The target is the bacterial ribosomal silencing factor RsfS: MLSAARIAAEAALAKKAEDVVILDVRGLTSYADYFVLATGTSDRQVMAIADSIQEEMRKAGHRELGIEGYELGEWVLLDFGDVVAHVFDEETRRLYDIEGLWAEAPRISME

The starting design is a minibinder of 86 residues: SNVYMRKRPKEKDGKSYKIALLAELQSSGEGLLWIIYLWIVKEDENGEWYTIYKAEILVIVKSEEELLEVIEEILDDAEEFIESLN

Backbone model:
Amino acid sequence: MLSAARIAAEAALAKKAEDVVILDVRGLTSYADYFVLATGTSDRQVMAIADSIQEEMRKAGHRELGIEGYELGEWVLLDFGDVVAHVFDEETRRLYDIEGLWAEAPRISME
Amino acid sequence: SNVYMRKRPKEKDGKSYKIALLAELQSSGEGLLWIIYLWIVKEDENGEWYTIYKAEILVIVKSEEELLEVIEEILDDAEEFIESLN
């Protein structure tokens, strides 16, 4: 499922997302294999990033199981099962520090 | 779905708060073991948000319906906590 996580990350980058990170959570307590984190600088960009992730994942055959928080554009959560994407604005990402909850997870390079 | 997020705004005495909740299914659980992360955040005089309460709650449930009921109870309790602040 690393390829699916990379598809989501690339979809975010295509919409100029900042601070795109893949966390390898395999073997930790999470049900997922990978978390993809991305930041938009506005609610519109957060929504555009989320839309891009949904579209590119769908094209690659990865059906979404759920979406939360889309309407406000502050924190959008996209559940694809083995991959979970979190799209934030800058303030919300700092405030909740999801990466801190998973500090033990290896970060996977985009390059 | 194996992950849920809820957010509730709350106002008390002219002060602004938000409750945020993230529920995540655990891979090693027997039955439906969930971890629930809870934040209560407050806006300061400069418009900056900061966390005033944070918790991690482990819950074993028999169904998704039961999980959603527990989530609503936690959110209600968080609202009551905010109402109790001076």

The site on RsfS has a nonpolar core, with Trp75 and Leu77 on the sheet and Leu95, Tyr96, Ile98 and Leu101 in a helical region. Around it lie the acidic Glu68, Glu74, Asp79 and Glu91 and a loop bearing Ser30 and Tyr31. The binder meets this surface with four strands. All structures and effects on binding described here are computed predictions, not measurements. Each step alters the best design so far, called the template, and is compared with it.

Step 1 makes V3R+M5I+K7W in the binder's first strand. Val3 rests on target Tyr31, Leu77, Asp79 and Val84, Met5 lies against target Glu68 and Trp75, and Lys7 only grazes the site. The predicted effect is neutral, and the template stays. Arg3 forms a salt bridge with target Asp79, Ile5 reaches target Leu77, and Trp7 covers target Leu72 and Trp75. These gains may be offset by the loss of hydrogen bonds from the binder's N-terminus to target Asp79.

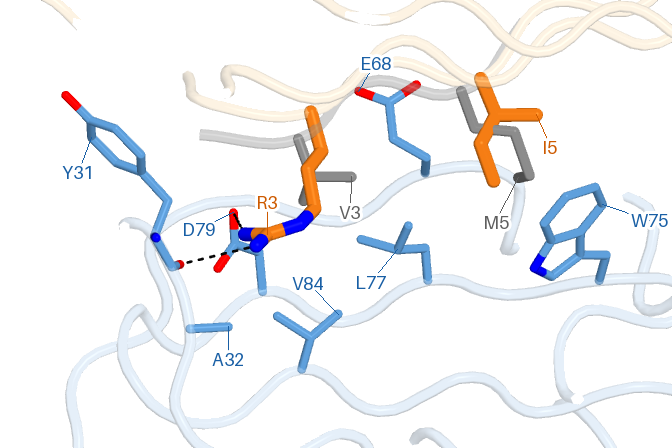
V3R and M5I are shown with old side chains in gray, new ones in orange, and target residues including Tyr31, Trp75 and Asp79 in blue. These views use one predicted model apiece and draw its polar contacts as dashes; the text goes by what most predictions agree on, which may be fewer bonds.

Step 2 is Q26E+W49P. Gln26, in the binder's second strand, hydrogen-bonds to target Thr29, while Trp49, in the fourth, lies on target Leu95. The pair ranks worse and is dropped. Glu26 makes a backbone hydrogen bond to target Ser30, and Pro49 meets target Glu91 and Leu95. However, binder Glu24 and Leu25 lose their hydrogen bonds to the target loop, which may account for the decline.

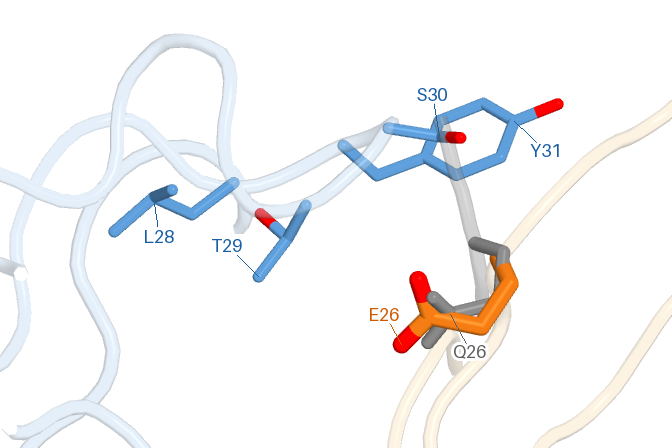
Q26E is shown beside target Thr29, Ser30 and Tyr31.

Step 3 combines L22Q+V41Q+G47K. Binder Leu22 contacts target His86, Val41 in the third strand contacts target Leu95, and Gly47 skims target Glu91. The set is predicted to be strongly deleterious and is discarded. No reliable bound arrangement emerges, so there are no new contacts to interpret. Placing polar amides at nonpolar contact positions is a plausible cause.

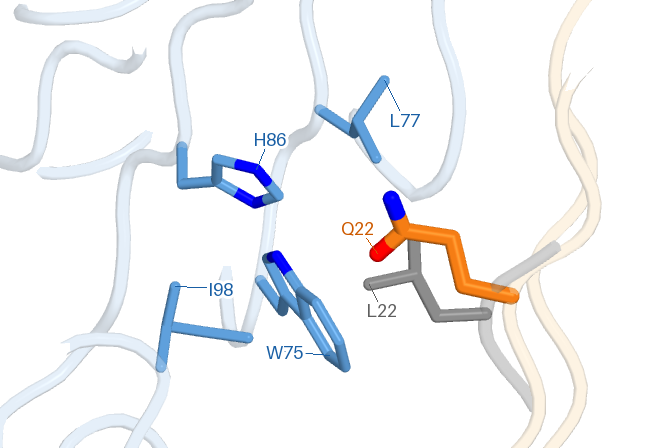
L22Q is shown with target Trp75, Leu77, His86 and Ile98.

Step 4 introduces M5L+K7L+E48Y. Binder Met5 lies on target Glu68 and Trp75, Lys7 brushes target Leu72, Glu74 and Trp75, and Glu48 sits near the like charge of target Glu91. This design ranks better and becomes the template. Leu5 adds contact with target Leu77, Leu7 settles against target Leu72 and Trp75, and Tyr48 has no stable partner. Both fuller nonpolar packing and relief of charge repulsion could contribute.

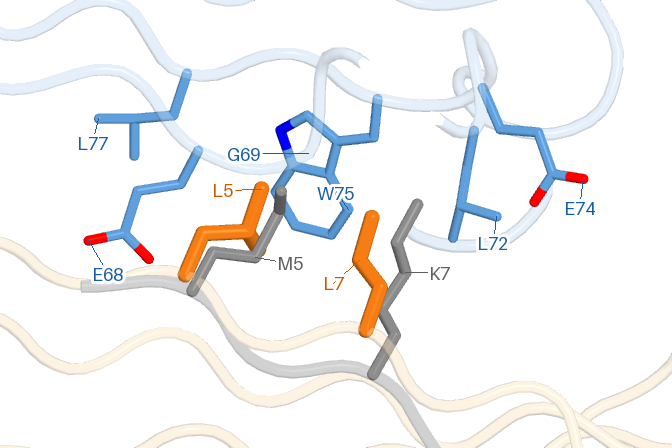
M5L and K7L appear with target Glu68, Leu72, Trp75 and Leu77.

Step 5 makes E24G+Q26E. In the current template, Glu24 lies against target Tyr31 and Trp102, and Gln26 has no lasting contact. The pair is predicted to boost binding and is carried forward. Glu26 hydrogen-bonds to target Thr29 and, through the backbone, to Ser30, while binder Tyr37 gains contact with target Trp102. Q26E was also part of the unfavorable step 2, so context seems to matter: removing the side chain at binder position 24 may let the strand fit the loop better.

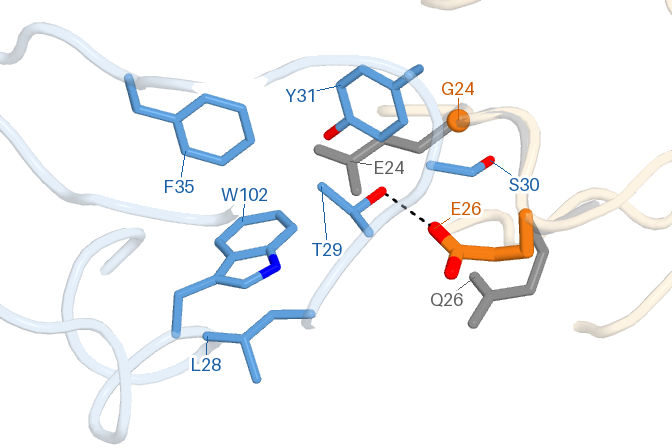
E24G and Q26E are shown near target Thr29, Ser30, Tyr31 and Trp102.

Step 6 is V41A+W49P+T51I+S63D. Binder Val41 touches target Leu95 and Tyr96, Trp49 engages target Glu91 and Leu95, and Thr51 just reaches that same leucine. Ser63, in a binder loop, has no regular contact. The predicted effect is positive, and all four substitutions enter the template. Ala41 and Pro49 both retain contact with target Leu95, and Ile51 now packs against it and target Tyr96. A snugger nonpolar cluster around this helix is a likely reason, although no single substitution can be credited.

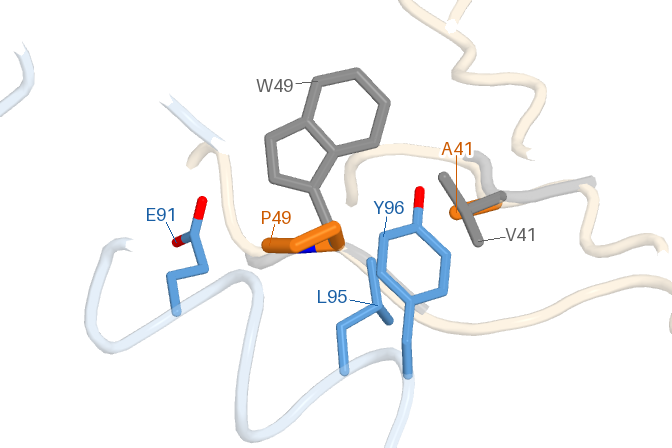
V41A and W49P are drawn with target Glu91, Leu95 and Tyr96.

Step 7 tests P9K+L68E. Binder Pro9 grazes target Leu72, and Leu68, in the binder's helix, is outside the interface. The variant ranks about the same and is not kept. Lys9 forms a salt bridge with target Glu74, but exposed ion pairs often gain little over interactions with water, which may be the case here.

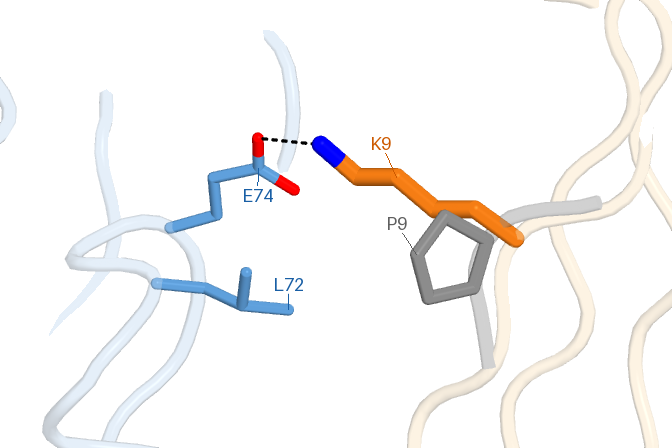
P9K is shown beside target Leu72 and Glu74.

Step 8 makes S1K+L22K. Binder Ser1 lightly touches target Leu65 and Asp79, and Leu22 now rests on target Trp75. The pair is expected to hurt greatly and is rejected. Lys1 pairs with target Glu68, while Lys22 leaves the tryptophan for target Tyr31 and His86. Together with step 3, this suggests that a polar group is costly at binder position 22, though neither step isolates it.

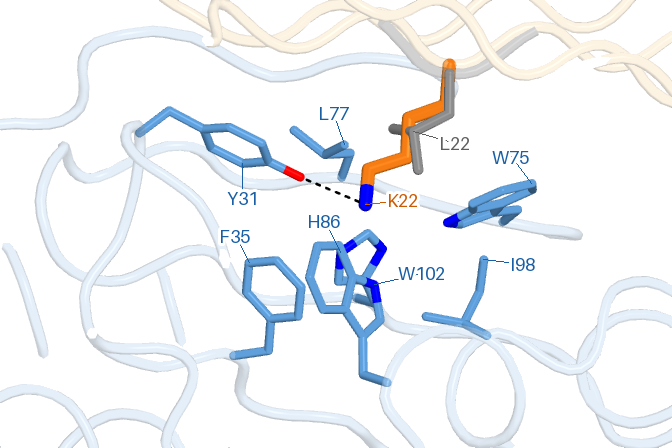
L22K appears among target Tyr31, Trp75, Leu77 and His86.

Step 9 combines Y4F+L7V+K18P+E26S. Binder Tyr4 skims target Glu68, Leu7 covers target Leu72 and Trp75, Lys18 forms a salt bridge with target Glu74, and Glu26 has a backbone hydrogen bond to target Ser30. The design ranks far worse and is dropped. The binder shifts: Val7 misses target Leu72, the salt bridge disappears, and binder Tyr37 and Trp39 lose target Leu101 and Tyr96, respectively. Proline lacks a backbone NH and may also distort the second strand.

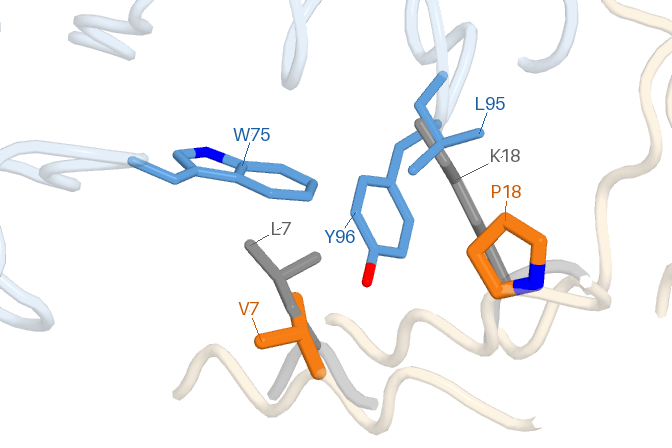
L7V and K18P are shown with target Trp75, Leu95 and Tyr96, with the old binder superimposed on the new pose.

Step 10 is S27G+Y53L+E64R. Binder Ser27 brushes target Ser30, while binder Tyr53 and Glu64 have no consistent partners. The set is predicted to be neutral, leaving the template in place. The replacements are just as peripheral, which probably explains the result.

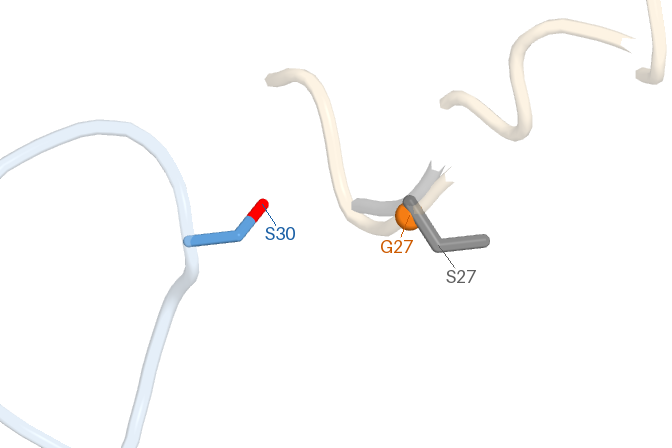
S27G is drawn next to target Ser30.

Step 11 makes Y48K+A55K+E69K. Of these binder positions, only Tyr48 reaches the target, at the edge of Glu91. The ranking is essentially unchanged, and so is the template. None of the lysines finds a firm partner, suggesting that positive charge alone adds little despite the site's acidic rim.

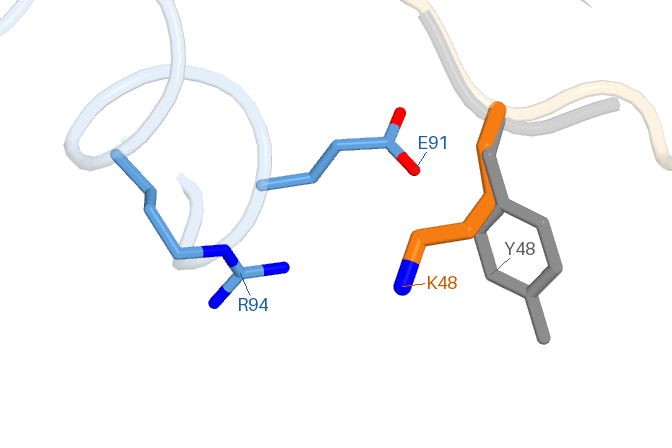
Y48K is shown with target Glu91 and Arg94.

Step 12 introduces L5F+L7Q+L25V+A41N. Binder Leu5 and Leu7 both lie on target Trp75, Leu25 makes a backbone hydrogen bond to target Ser30, and Ala41 touches target Leu95. The combination is predicted to diminish binding sharply and is set aside. Phe5 keeps the old partners, but Gln7 and Asn41 hydrogen-bond to target Tyr96 in a displaced pose, and Val25 loses the bond to the loop. The new polar contacts apparently cannot replace the lost packing.

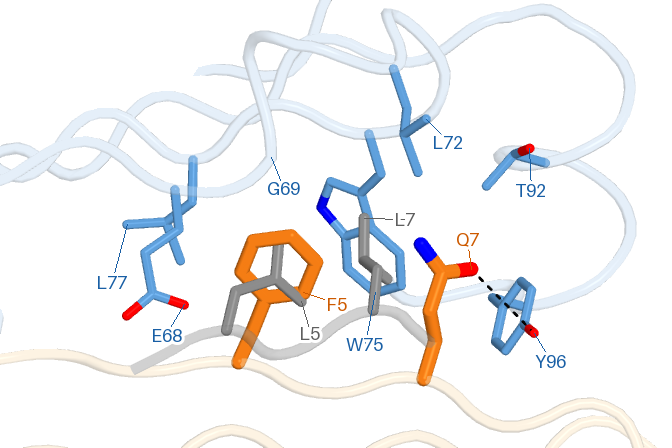
L5F and L7Q appear with target Glu68, Leu72, Trp75 and Tyr96.

Step 13 tests L32M+Y48K. Binder Leu32 has no sustained contact, and Tyr48 skims target Glu91. The pair is expected neither to help nor to hurt and is not adopted. Met32 and Lys48 add no contacts, agreeing with step 11 that lysine at this edge is tolerated without evident benefit.

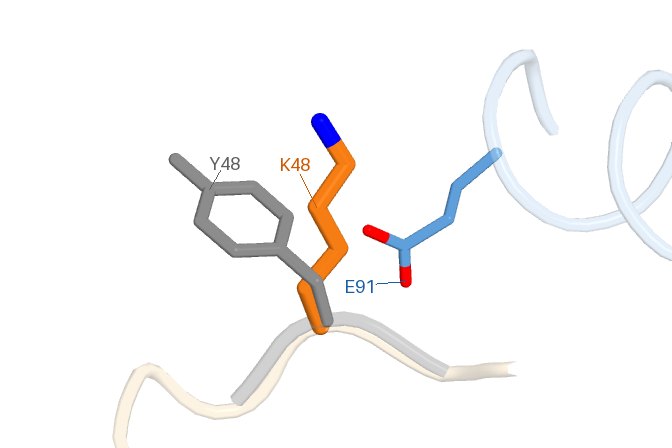
Y48K is shown beside target Glu91.

Step 14 makes K18W+L25E+E26Y. Binder Lys18 pairs with target Glu74, and Leu25 and Glu26 form backbone hydrogen bonds to target Ser30. The predicted effect is negative, so the template stands. Both backbone bonds survive, whereas Trp18 only grazes target Glu74 and Tyr96. The missing salt bridge is thus the most visible candidate cause.

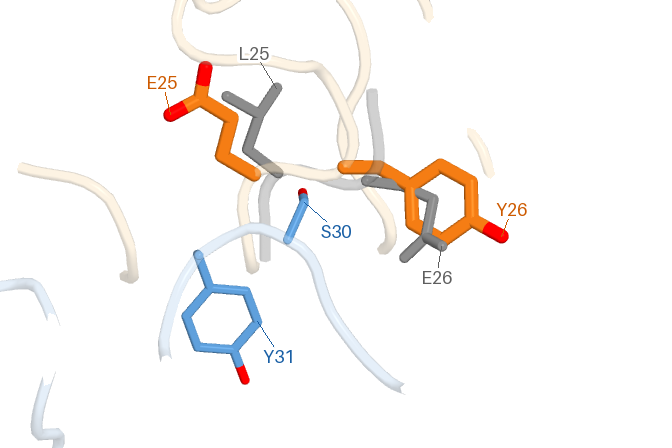
L25E and E26Y are drawn with target Ser30 and Tyr31.

Step 15 is S1R+K18Q+A20L+Y50W. Binder Ser1 and Tyr50 make only glancing contacts, Lys18 pairs with target Glu74, and Ala20 sits against target Tyr96. The variant ranks worse and is discarded. Arg1 gains salt bridges to target Glu68 and Asp79, Gln18 keeps only a hydrogen bond, and Leu20 extends to target Trp75. Binder Leu7 loses that tryptophan and Trp39 loses target Ile98, suggesting that added bulk at position 20 crowds its neighbors.

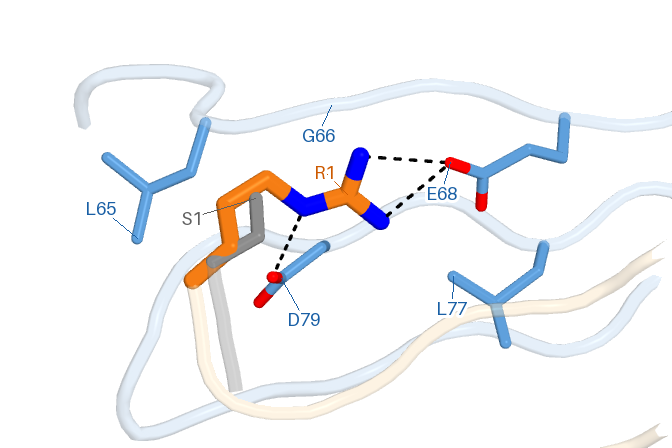
S1R is shown near target Leu65, Glu68 and Asp79.

Step 16 combines L5V+K18A+A20F+I51L. Binder Leu5 contacts target Glu68, Trp75 and Leu77, Lys18 pairs with target Glu74, and Ala20 and Ile51 both meet target Tyr96. The predicted effect is strongly negative, and nothing is retained. Val5 and Leu51 preserve their partners, but Ala18 cannot form the salt bridge. Phe20 reaches target Trp75 as binder Leu7 again loses it, consistent with the crowding proposed in step 15.

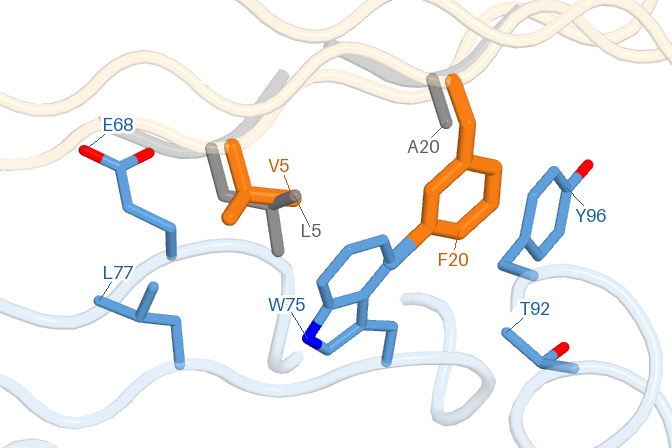
L5V and A20F appear with target Glu68, Trp75, Leu77 and Tyr96.

Step 17 makes L25R+E26L+W39F. Binder Leu25 and Glu26 have backbone hydrogen bonds to target Ser30, and Trp39 spans target Trp75, Tyr96, Ile98 and Leu101. The design ranks far worse and is rejected. Phe39 retains only target Tyr96, and Leu26 loses its backbone bond, though Arg25 keeps its own. The smaller ring probably cannot bridge the target's sheet and helical region, and a looser hold on the loop may add to the cost.

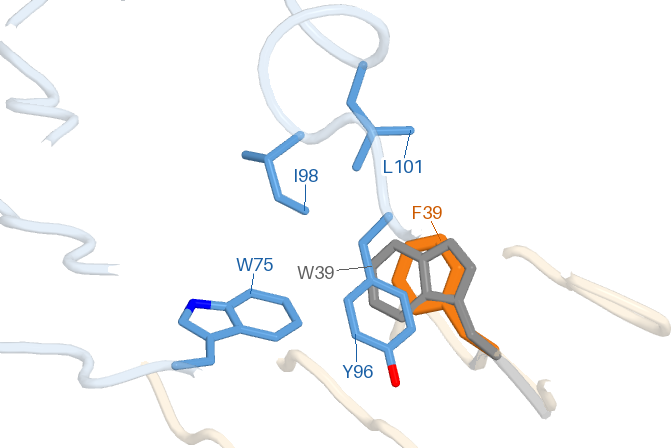
W39F is shown among target Trp75, Tyr96, Ile98 and Leu101.

The best design is the template from step 6, which carries M5L+K7L+E24G+Q26E+V41A+E48Y+W49P+T51I+S63D. It ranks far better than the start, and its interface is predicted with confidence.

Its sequence is: SNVYLRLRPKEKDGKSYKIALLAGLESSGEGLLWIIYLWIAKEDENGYPYIIYKAEILVIVKDEEELLEVIEEILDDAEEFIESLN

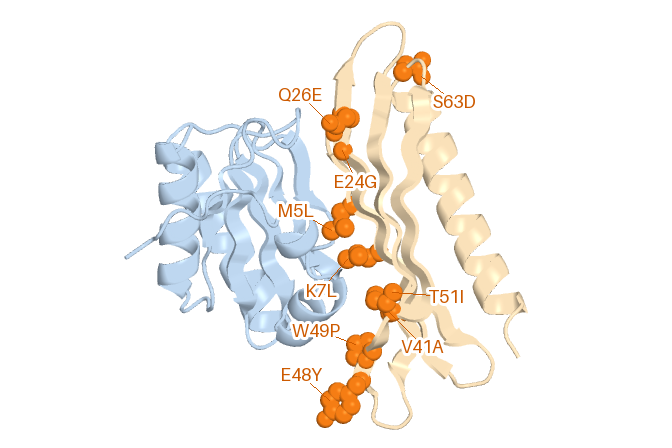
The final complex is shown with the target in pale blue, the binder in pale orange, and side chains that differ from the start as orange spheres.

Against RsfS, the predictions favor a closely fitted nonpolar face centered on target Trp75. The binder supplies it with leucines at positions 5, 7 and 22 and the broad ring of Trp39, flanked by Val3 on target Leu77 and Tyr37 on target Leu101. A small Ala20 suits target Tyr96, while Ala41, Pro49 and Ile51 gather around target Leu95. At the rim, the favored design keeps Lys18 paired with target Glu74, has no acid at position 48, and combines Gly24 with backbone hydrogen bonds from Leu25 and Glu26 to target Ser30.

Because the substitutions come in groups, each positional preference is an inference. With that limit, the predictions argue against polar side chains at binder positions 7, 22 and 41, bulk at 20, a smaller ring at 39, and loss of Lys18. Extra salt bridges at the periphery and added surface charge bring no predicted gain in the combinations tried.